# Recognition of a bacterial avidin-family protein by a minibinder

The target is a bacterial member of the avidin family, a group known for binding biotin. The sequence used may represent a single domain of the protein.

Target sequence: MNIEGSWINQNGSTVDFEVDRQGRLAGHYCSRKGRAASGLKYPICGIQNGELVSFHVDWRDAGANLHAITSFTGRCAVDADGHDVIHTVWVLARQFEDEAREKPTQVWNTFLTNSDVFRRNS

The site combines a largely hydrophobic pocket, a neighbouring strand with a short helix leading into it, and loops bearing lysine and arginine. The binder is a helical miniprotein of 63 residues.

Starting binder: NNYLFNLQFILILSPMDKEETKEYVKFVLEDDPGMFSDEQIKQFMKIVKEHAKKKGWTLEDLQ

Predicted starting complex, target first:
């Protein structure tokens, strides 16, 4: 599947893929929610290998650094209605300031995960 | 997909004391950089409420 272009997940967040001849991914992710929801685009990098895709969102831009990475790993498919989808599982890692006690202090508590489904954005 | 979402919290919350739980709830509710839907946040709070009940804590203790 050619994944070049714009995709939207179930939450309204978008990713734009640029794919080179070696299957390397570049582009941007735009979050609908959270501190990243200011409409800013965050760079991605990753790999496409046939039906398989992996990419990382670097939550850093010119105006802000959220000190976070989200890594997506997924598989391209066609849904029951014939629409292209990418099924993913992601892991969010966040850096914290332990002394402030505003965030968990244990390493295993720094990771959040779930699944997202991306569909073509128009 | 509720299975992966629910399991992560059931496992992480189990060994935590009250103060650790309070900090973790704040961490998840910040949802930075916005990875969870509103429905998922509601489900997370349902899991927290069930956990607090099991521990003998109030929900107010954790917020």
């Amino acid at each position: 599947m050619n994944i070049e272009g714009s995709w939207i997940n179930q939450n309204g967040s978008t990713v734009d893929f640029e794919v080179d001849r070696q299957g390397r991914l570049a582009g941007h992710y735009c979050s609908r929610k959270g501190r990243a929801a200011s409409g800013l685009k965050y760079p991605i990098c990753g790999i496409q290998n046939g039906e398989l895709v992996s990419f990382h969102v670097d939550w850093r831009d010119a105006g802000a650094n959220l000190h976070a990475i989200t890594s997506f790993t997924g598989r391209c498919a066609v849904d029951a209605d014939g629409h292209d989808v990418i099924h993913t599982v992601w892991v969010l890692a966040r850096q914290f300031e332990d002394e402030a006690r505003e965030k968990p202090t244990q390493v295993w508590n720094t990771f959040l995960t779930n699944s997202d489904v991306f569909r073509r954005n128009s | 997909n509720n299975y992966l979402f629910n399991l992560q919290f059931i496992l992480i919350l189990s060994p935590m004391d009250k103060e650790e739980t309070k900090e973790y709830v704040k961490f998840v509710l910040e949802d930075d950089p916005g990875m969870f839907s509103d429905e998922q946040i509601k489900q997370f709070m349902k899991i927290v409420k069930e956990h607090a009940k099991k521990k003998g804590w109030t929900l107010e203790d954790l917020q």

Every structure and outcome here reflects how a computational model sees the interface; none comes from an experiment.

Initially, the binder's first helix lies along target residues Leu112 to Asn114, while its second meets target Arg94, Pro104 and Asn109. The loop that follows places binder Met35 in the pocket. Each candidate carries one replacement and is compared with the parent, the best design up to that point.

## 1. M35F

M35F, in the binder's loop, gives a poorer predicted binder. Methionine rests against target Thr70, Phe72 and Trp90, and its backbone hydrogen-bonds to target Asn11. With phenylalanine, the model cannot place the binder reliably. A rigid ring may fit the pocket less readily than a flexible chain.

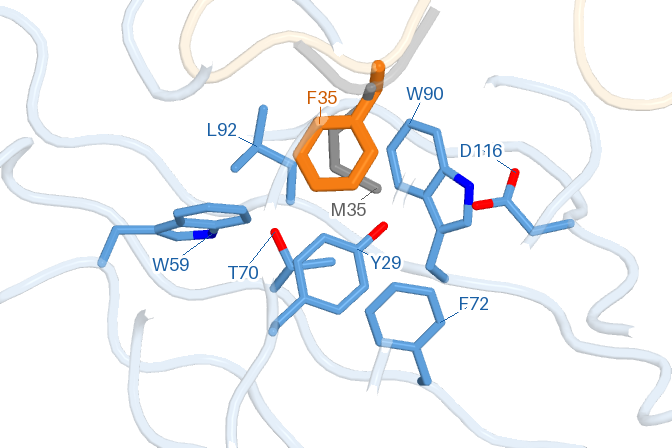
M35F beside target Trp59, Thr70, Phe72 and Trp90, with the old side chain gray, the new one orange and target residues blue. Throughout, dashed lines are the polar contacts of just the one model drawn; only those that persist from model to model count as bonds in the text.

## 2. F9L

The first-helix replacement F9L is predicted to impair binding. Phenylalanine lies against target Leu112, whereas the candidate has no dependable docked position. Leucine is also hydrophobic, so the ring's size or flat face may be what matters.

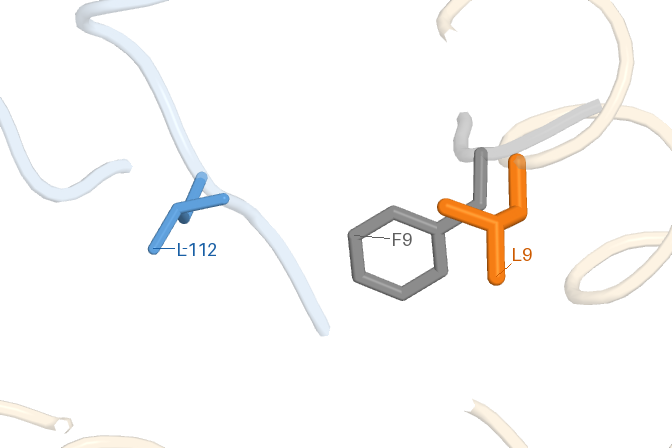
F9L near target Leu112, with the candidate superimposed on the parent's pose.

## 3. Q8F

With Q8F, also in the first helix, the design is less likely to bind, by the model. Glutamine touches target Thr113 and hydrogen-bonds to its backbone. A phenyl ring cannot make that bond, a plausible cause, although the candidate's placement is too uncertain to confirm it.

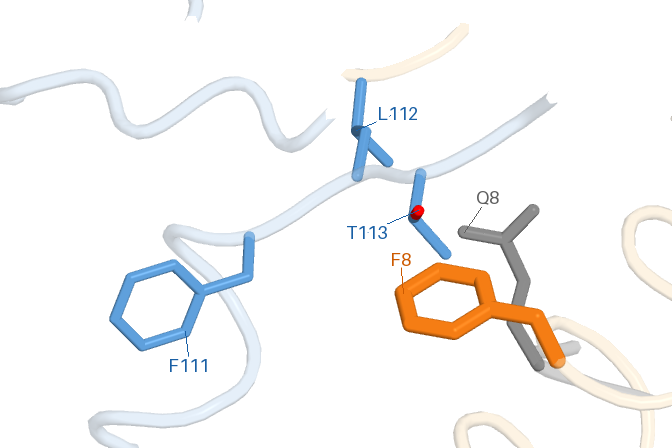
Q8F alongside target Phe111, Leu112 and Thr113.

## 4. I12R

I12R, further along the first helix, is predicted to improve binding. Isoleucine only grazes target Trp108, Asn109 and Phe111. Arginine settles against Trp108 and hydrogen-bonds to its backbone, suggesting that a long donor suits this spot. Although binder Glu30 loses its salt bridge to target Arg94, the candidate becomes the parent.

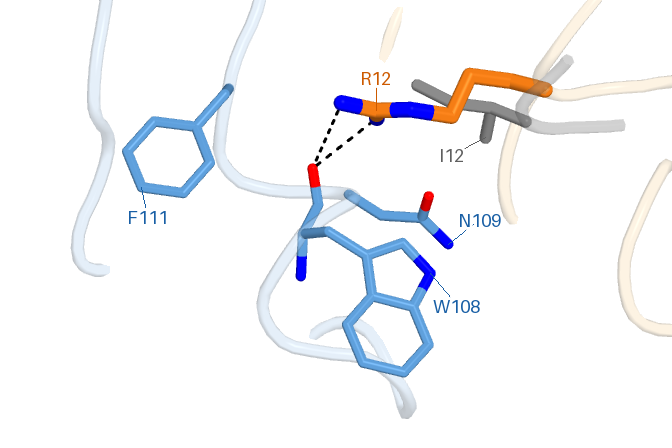
I12R with target Trp108, Asn109 and Phe111.

## 5. R12Q

The R12Q candidate is predicted to bind more weakly. Glutamine keeps the bond to the target's Trp108 backbone and adds one to Asn109. Elsewhere, binder Glu30 regains its salt bridge, while the backbone of binder Gly34 loses a hydrogen bond to target Ser31. Bonding to Trp108 thus seems insufficient; arginine's reach or charge may also count.

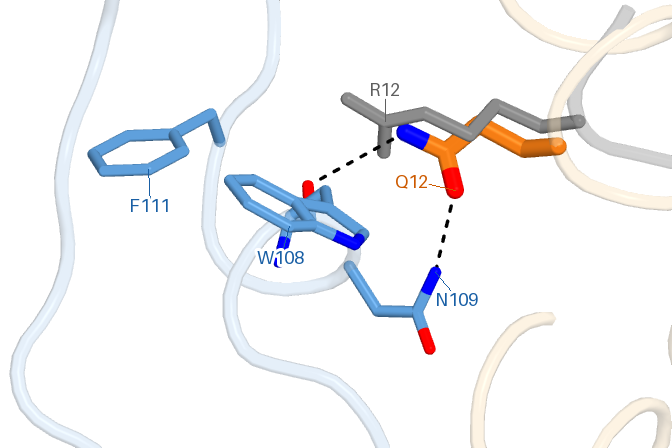
R12Q next to target Trp108, Asn109 and Phe111.

## 6. R12T

R12T yields a poorer predicted binder. Threonine still touches target Trp108 but makes no bond to its backbone, probably because it is too short. A new contact between binder Phe27 and target Asn109 does not compensate, and arginine stays.

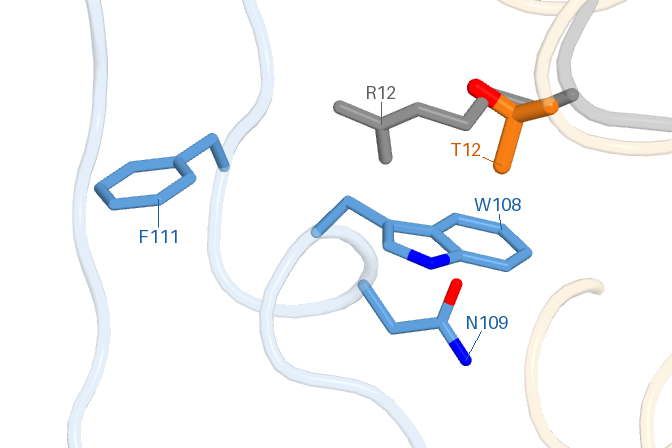
R12T beside target Trp108, Asn109 and Phe111.

## 7. V28A

By the model, V28A in the second helix makes binding less likely. Valine and alanine both merely brush target Arg94 and Leu112, so local contacts do not explain the result. More distant ones shift: binder Glu23 gains hydrogen bonds to target Gln106 and Asn109, while binder Leu4 leaves target Thr113 and binder Gly34 loses its bond to target Ser31.

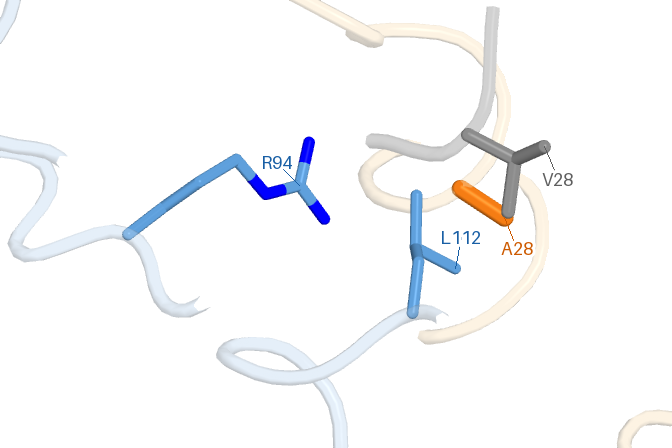
V28A near target Arg94 and Leu112.

## 8. Y24M

Y24M, in the second helix, is predicted to impair binding severely. Tyrosine leans on target Asn109, and with methionine no convincing arrangement of the complex emerges. The flexible thioether may be a poor substitute for a rigid ring with a polar tip.

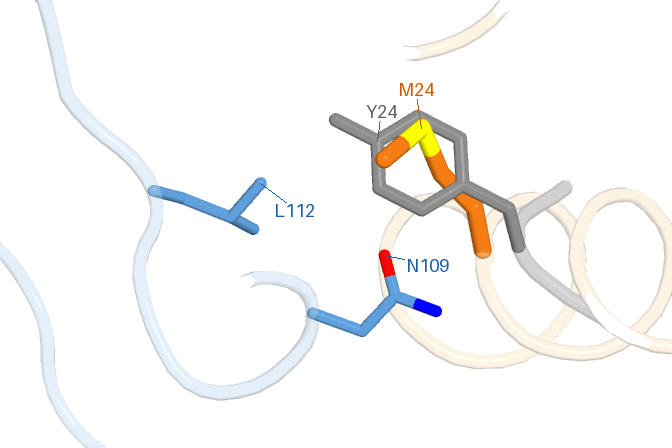
Y24M with target Asn109 and Leu112.

## 9. M35G

Weaker binding is predicted for M35G. The parent's methionine nestles among target Trp59, Thr70, Phe72, Trp90 and Leu92. Glycine gives up this packing, and its backbone bonds to target Asn114 instead of Asn11. Contacts gained elsewhere apparently cannot offset a vacated hydrophobic pocket.

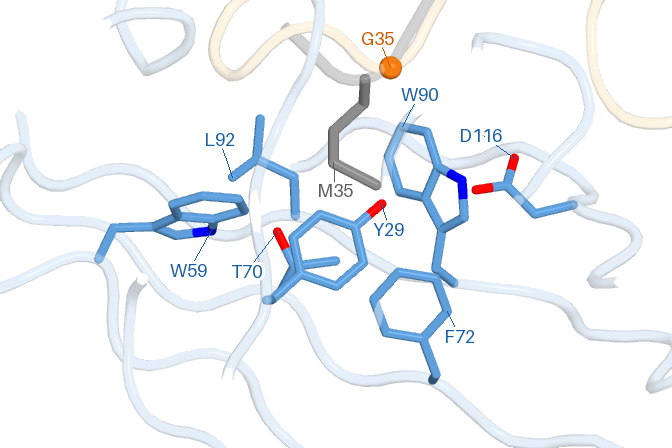
M35G among target Trp59, Thr70, Phe72, Trp90 and Leu92.

## 10. E23K

E23K, in the second helix, gives a far better predicted binder. Glutamate scarcely meets target Lys103, whereas lysine hydrogen-bonds to that residue's backbone. The salt bridge from binder Glu30 to target Arg94 also returns. Lysine supplies a donor that glutamate lacks, and its charge may better suit nearby target Glu102. This candidate, carrying I12R and E23K, becomes the parent.

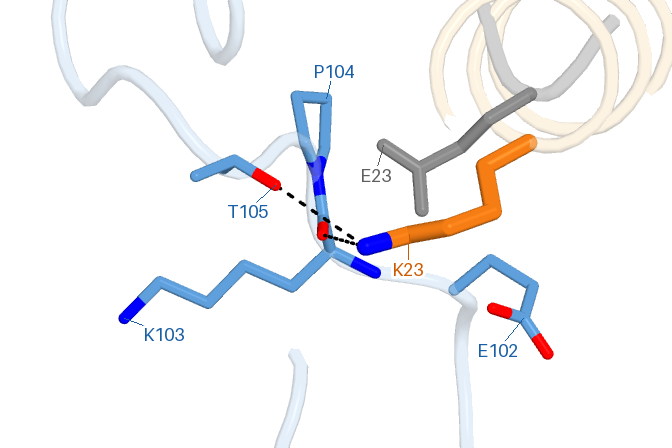
E23K alongside target Glu102, Lys103, Pro104 and Thr105.

## 11. R12I

The reversion R12I is predicted to bind much more weakly. In this parent, arginine hydrogen-bonds to target Asn109 and to the backbone of target Trp108 and Phe111. Isoleucine retains only packing against Asn109. Loss of the polar network is the likely cause, in keeping with the earlier replacements here.

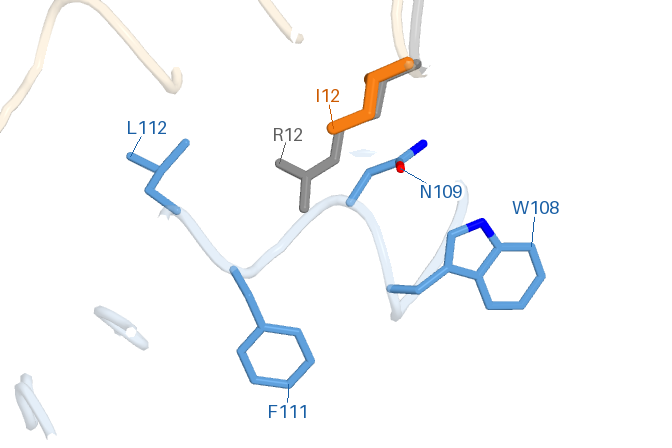
R12I with target Trp108, Asn109, Phe111 and Leu112.

## 12. P33E

P33E, in the binder's loop, leaves predicted binding essentially unchanged. Glutamate preserves proline's contacts with target Trp59 and Leu92 and adds others, including salt bridges to target Arg94 and Arg101. The cost of desolvating a charge or loosening the loop may cancel these gains. The parent keeps proline.

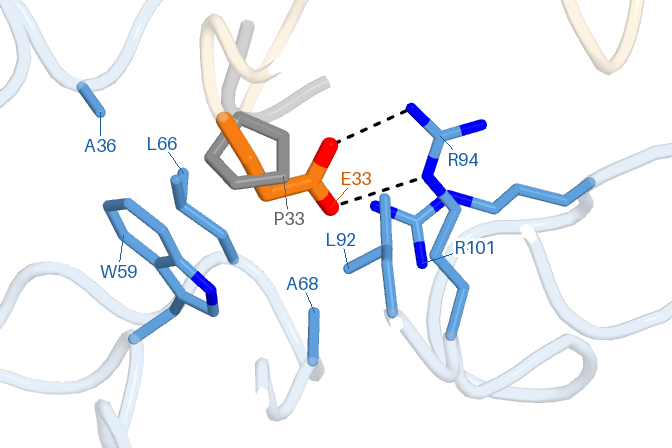
P33E among target Trp59, Leu92, Arg94 and Arg101.

## 13. F5S

With F5S in the first helix, the model finds binding less likely. Serine touches target Asn114, as phenylalanine does, and adds a hydrogen bond to it. Along the helix, however, binder Gln8 and Arg12 lose their respective bonds to target Thr113 and Asn109, and binder Phe9 parts from target Leu112. The helix may sit less well as a whole.

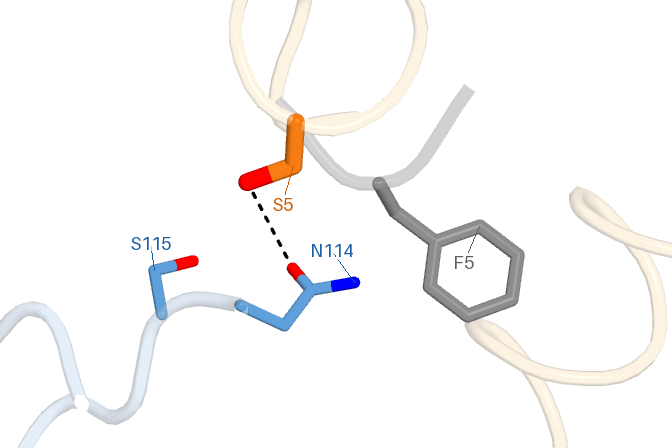
F5S beside target Asn114 and Ser115.

## 14. F5Y

F5Y produces a poorer predicted binder. Tyrosine extends the contact from target Asn114 to Val89, Thr113 and Ser115. Yet, as with serine, binder Phe9 leaves target Leu112 and binder Arg12 loses its bond to target Asn109. Both replacements appear to gain local contacts at the expense of the rest of the helix.

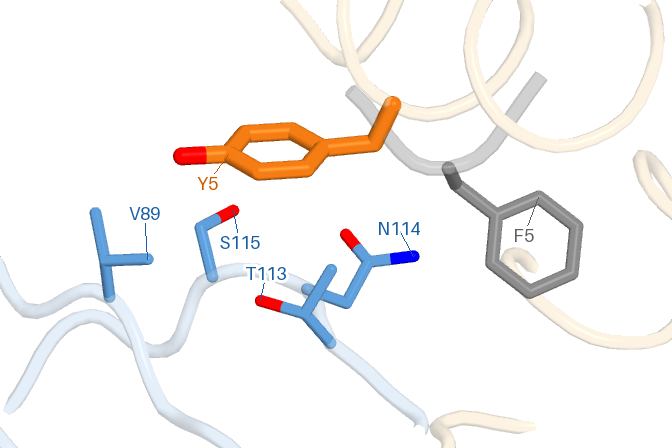
F5Y with target Val89, Thr113, Asn114 and Ser115.

## 15. M35F

Made in the current parent, M35F is predicted to impair binding greatly. Methionine contacts target Thr70, Phe72 and Trp90, while phenylalanine lies against target Trp59 and Leu92 instead. Binder Glu20 also loses a hydrogen bond to target Thr105. Together with the glycine result, this suggests that the pocket needs filling by a slender, adaptable side chain.

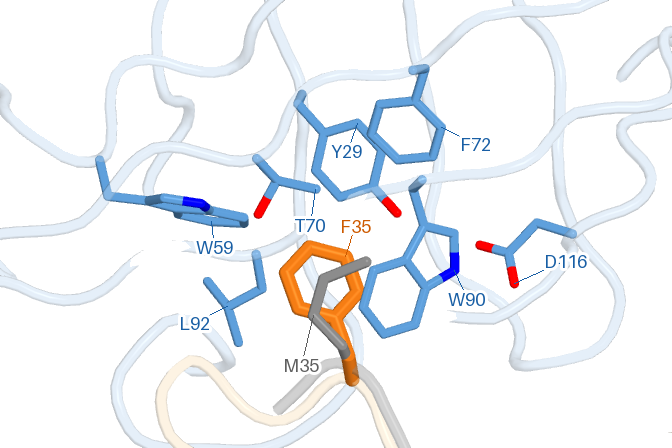
M35F among target Trp59, Thr70, Phe72, Trp90 and Leu92.

## 16. Y24F

The Y24F candidate is much less likely to bind, by the model. The ring keeps its contact with target Asn109 but trades Pro104 for Leu112. Binder Phe9 loses its own contact with Leu112, and binder Gln8 its bond to target Thr113. Both phenylalanine and methionine lack tyrosine's hydroxyl, which may help position the side chain, although no hydrogen bond from it to the target is seen.

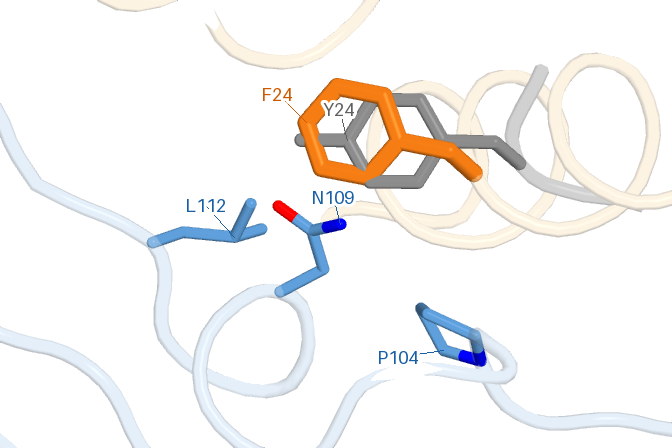
Y24F near target Pro104, Asn109 and Leu112.

## 17. E20R

E20R, in the second helix, makes a far poorer predicted binder. Glutamate sits against target Thr105 and hydrogen-bonds to its backbone and side chain. Arginine finds no lasting partner on the target, plausibly because a donor has replaced an acceptor. A new salt bridge from binder Lys23 to target Glu102 accompanies the loss of the one from binder Glu30 to target Arg94.

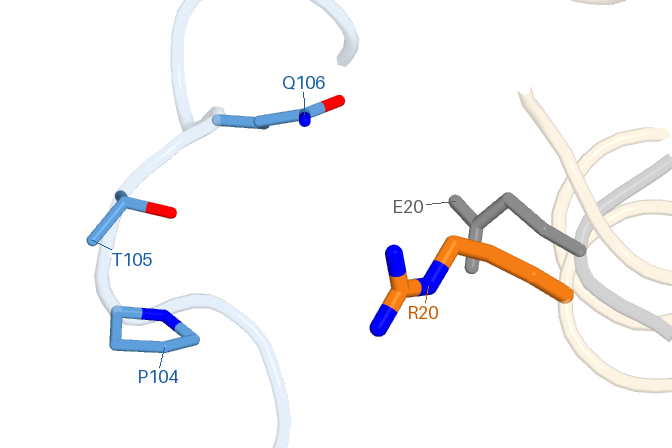
E20R beside target Pro104, Thr105 and Gln106.

## 18. E20L

The E20L candidate is predicted to bind more weakly. Leucine maintains contact with target Thr105 but cannot form glutamate's hydrogen bonds, and binder Glu30 again loses its salt bridge. The retained packing may explain why the penalty is smaller than with arginine. Glutamate stays.

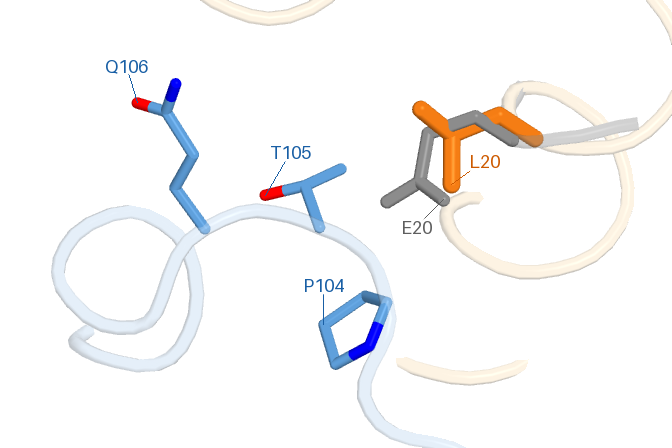
E20L with target Pro104, Thr105 and Gln106.

## What the target wants from a binder

The best design is candidate 10, which carries I12R and E23K. It is a far better predicted binder than the starting design, and its interface is modelled with confidence.

Final binder: NNYLFNLQFILRLSPMDKEETKKYVKFVLEDDPGMFSDEQIKQFMKIVKEHAKKKGWTLEDLQ

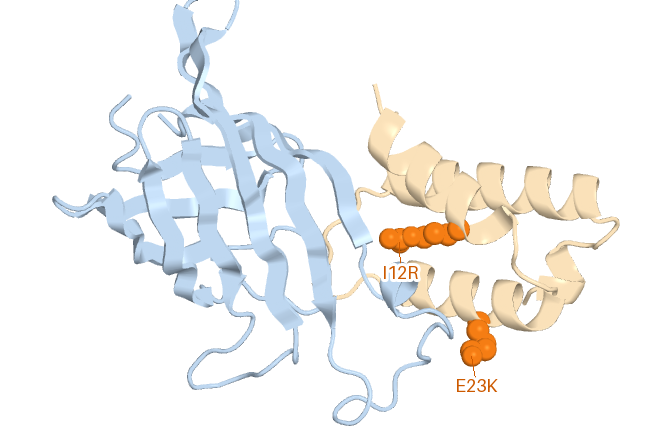
The whole final complex, with the target pale blue, the binder pale orange and the side chains from I12R and E23K as orange spheres.

The predictions favor polar side chains that reach the target's backbone from Lys103 to Thr113. Long, positively charged donors serve at binder positions 12 and 23, glutamine at position 8, and an acceptor, glutamate, at position 20. They also favor specific shapes for packing: the binder's flexible Met35 in the pocket, Phe5 and Phe9 along the target strand, Tyr24 with its hydroxyl beside target Pro104 and Asn109, and valine over alanine at position 28.

Binder Phe27 and Phe36 add further packing, and binder Glu30, Asp32 and Asp38 pair with the target's basic residues, although no replacement tests these positions.

The changes to avoid, by the model, are a ring or a void at position 35, a shorter, uncharged residue at 12, loss of tyrosine at 24, and charge reversal at 20. Extra contacts alone bring no predicted benefit at positions 5 and 33, so a replacement is best judged by its effect on the whole interface.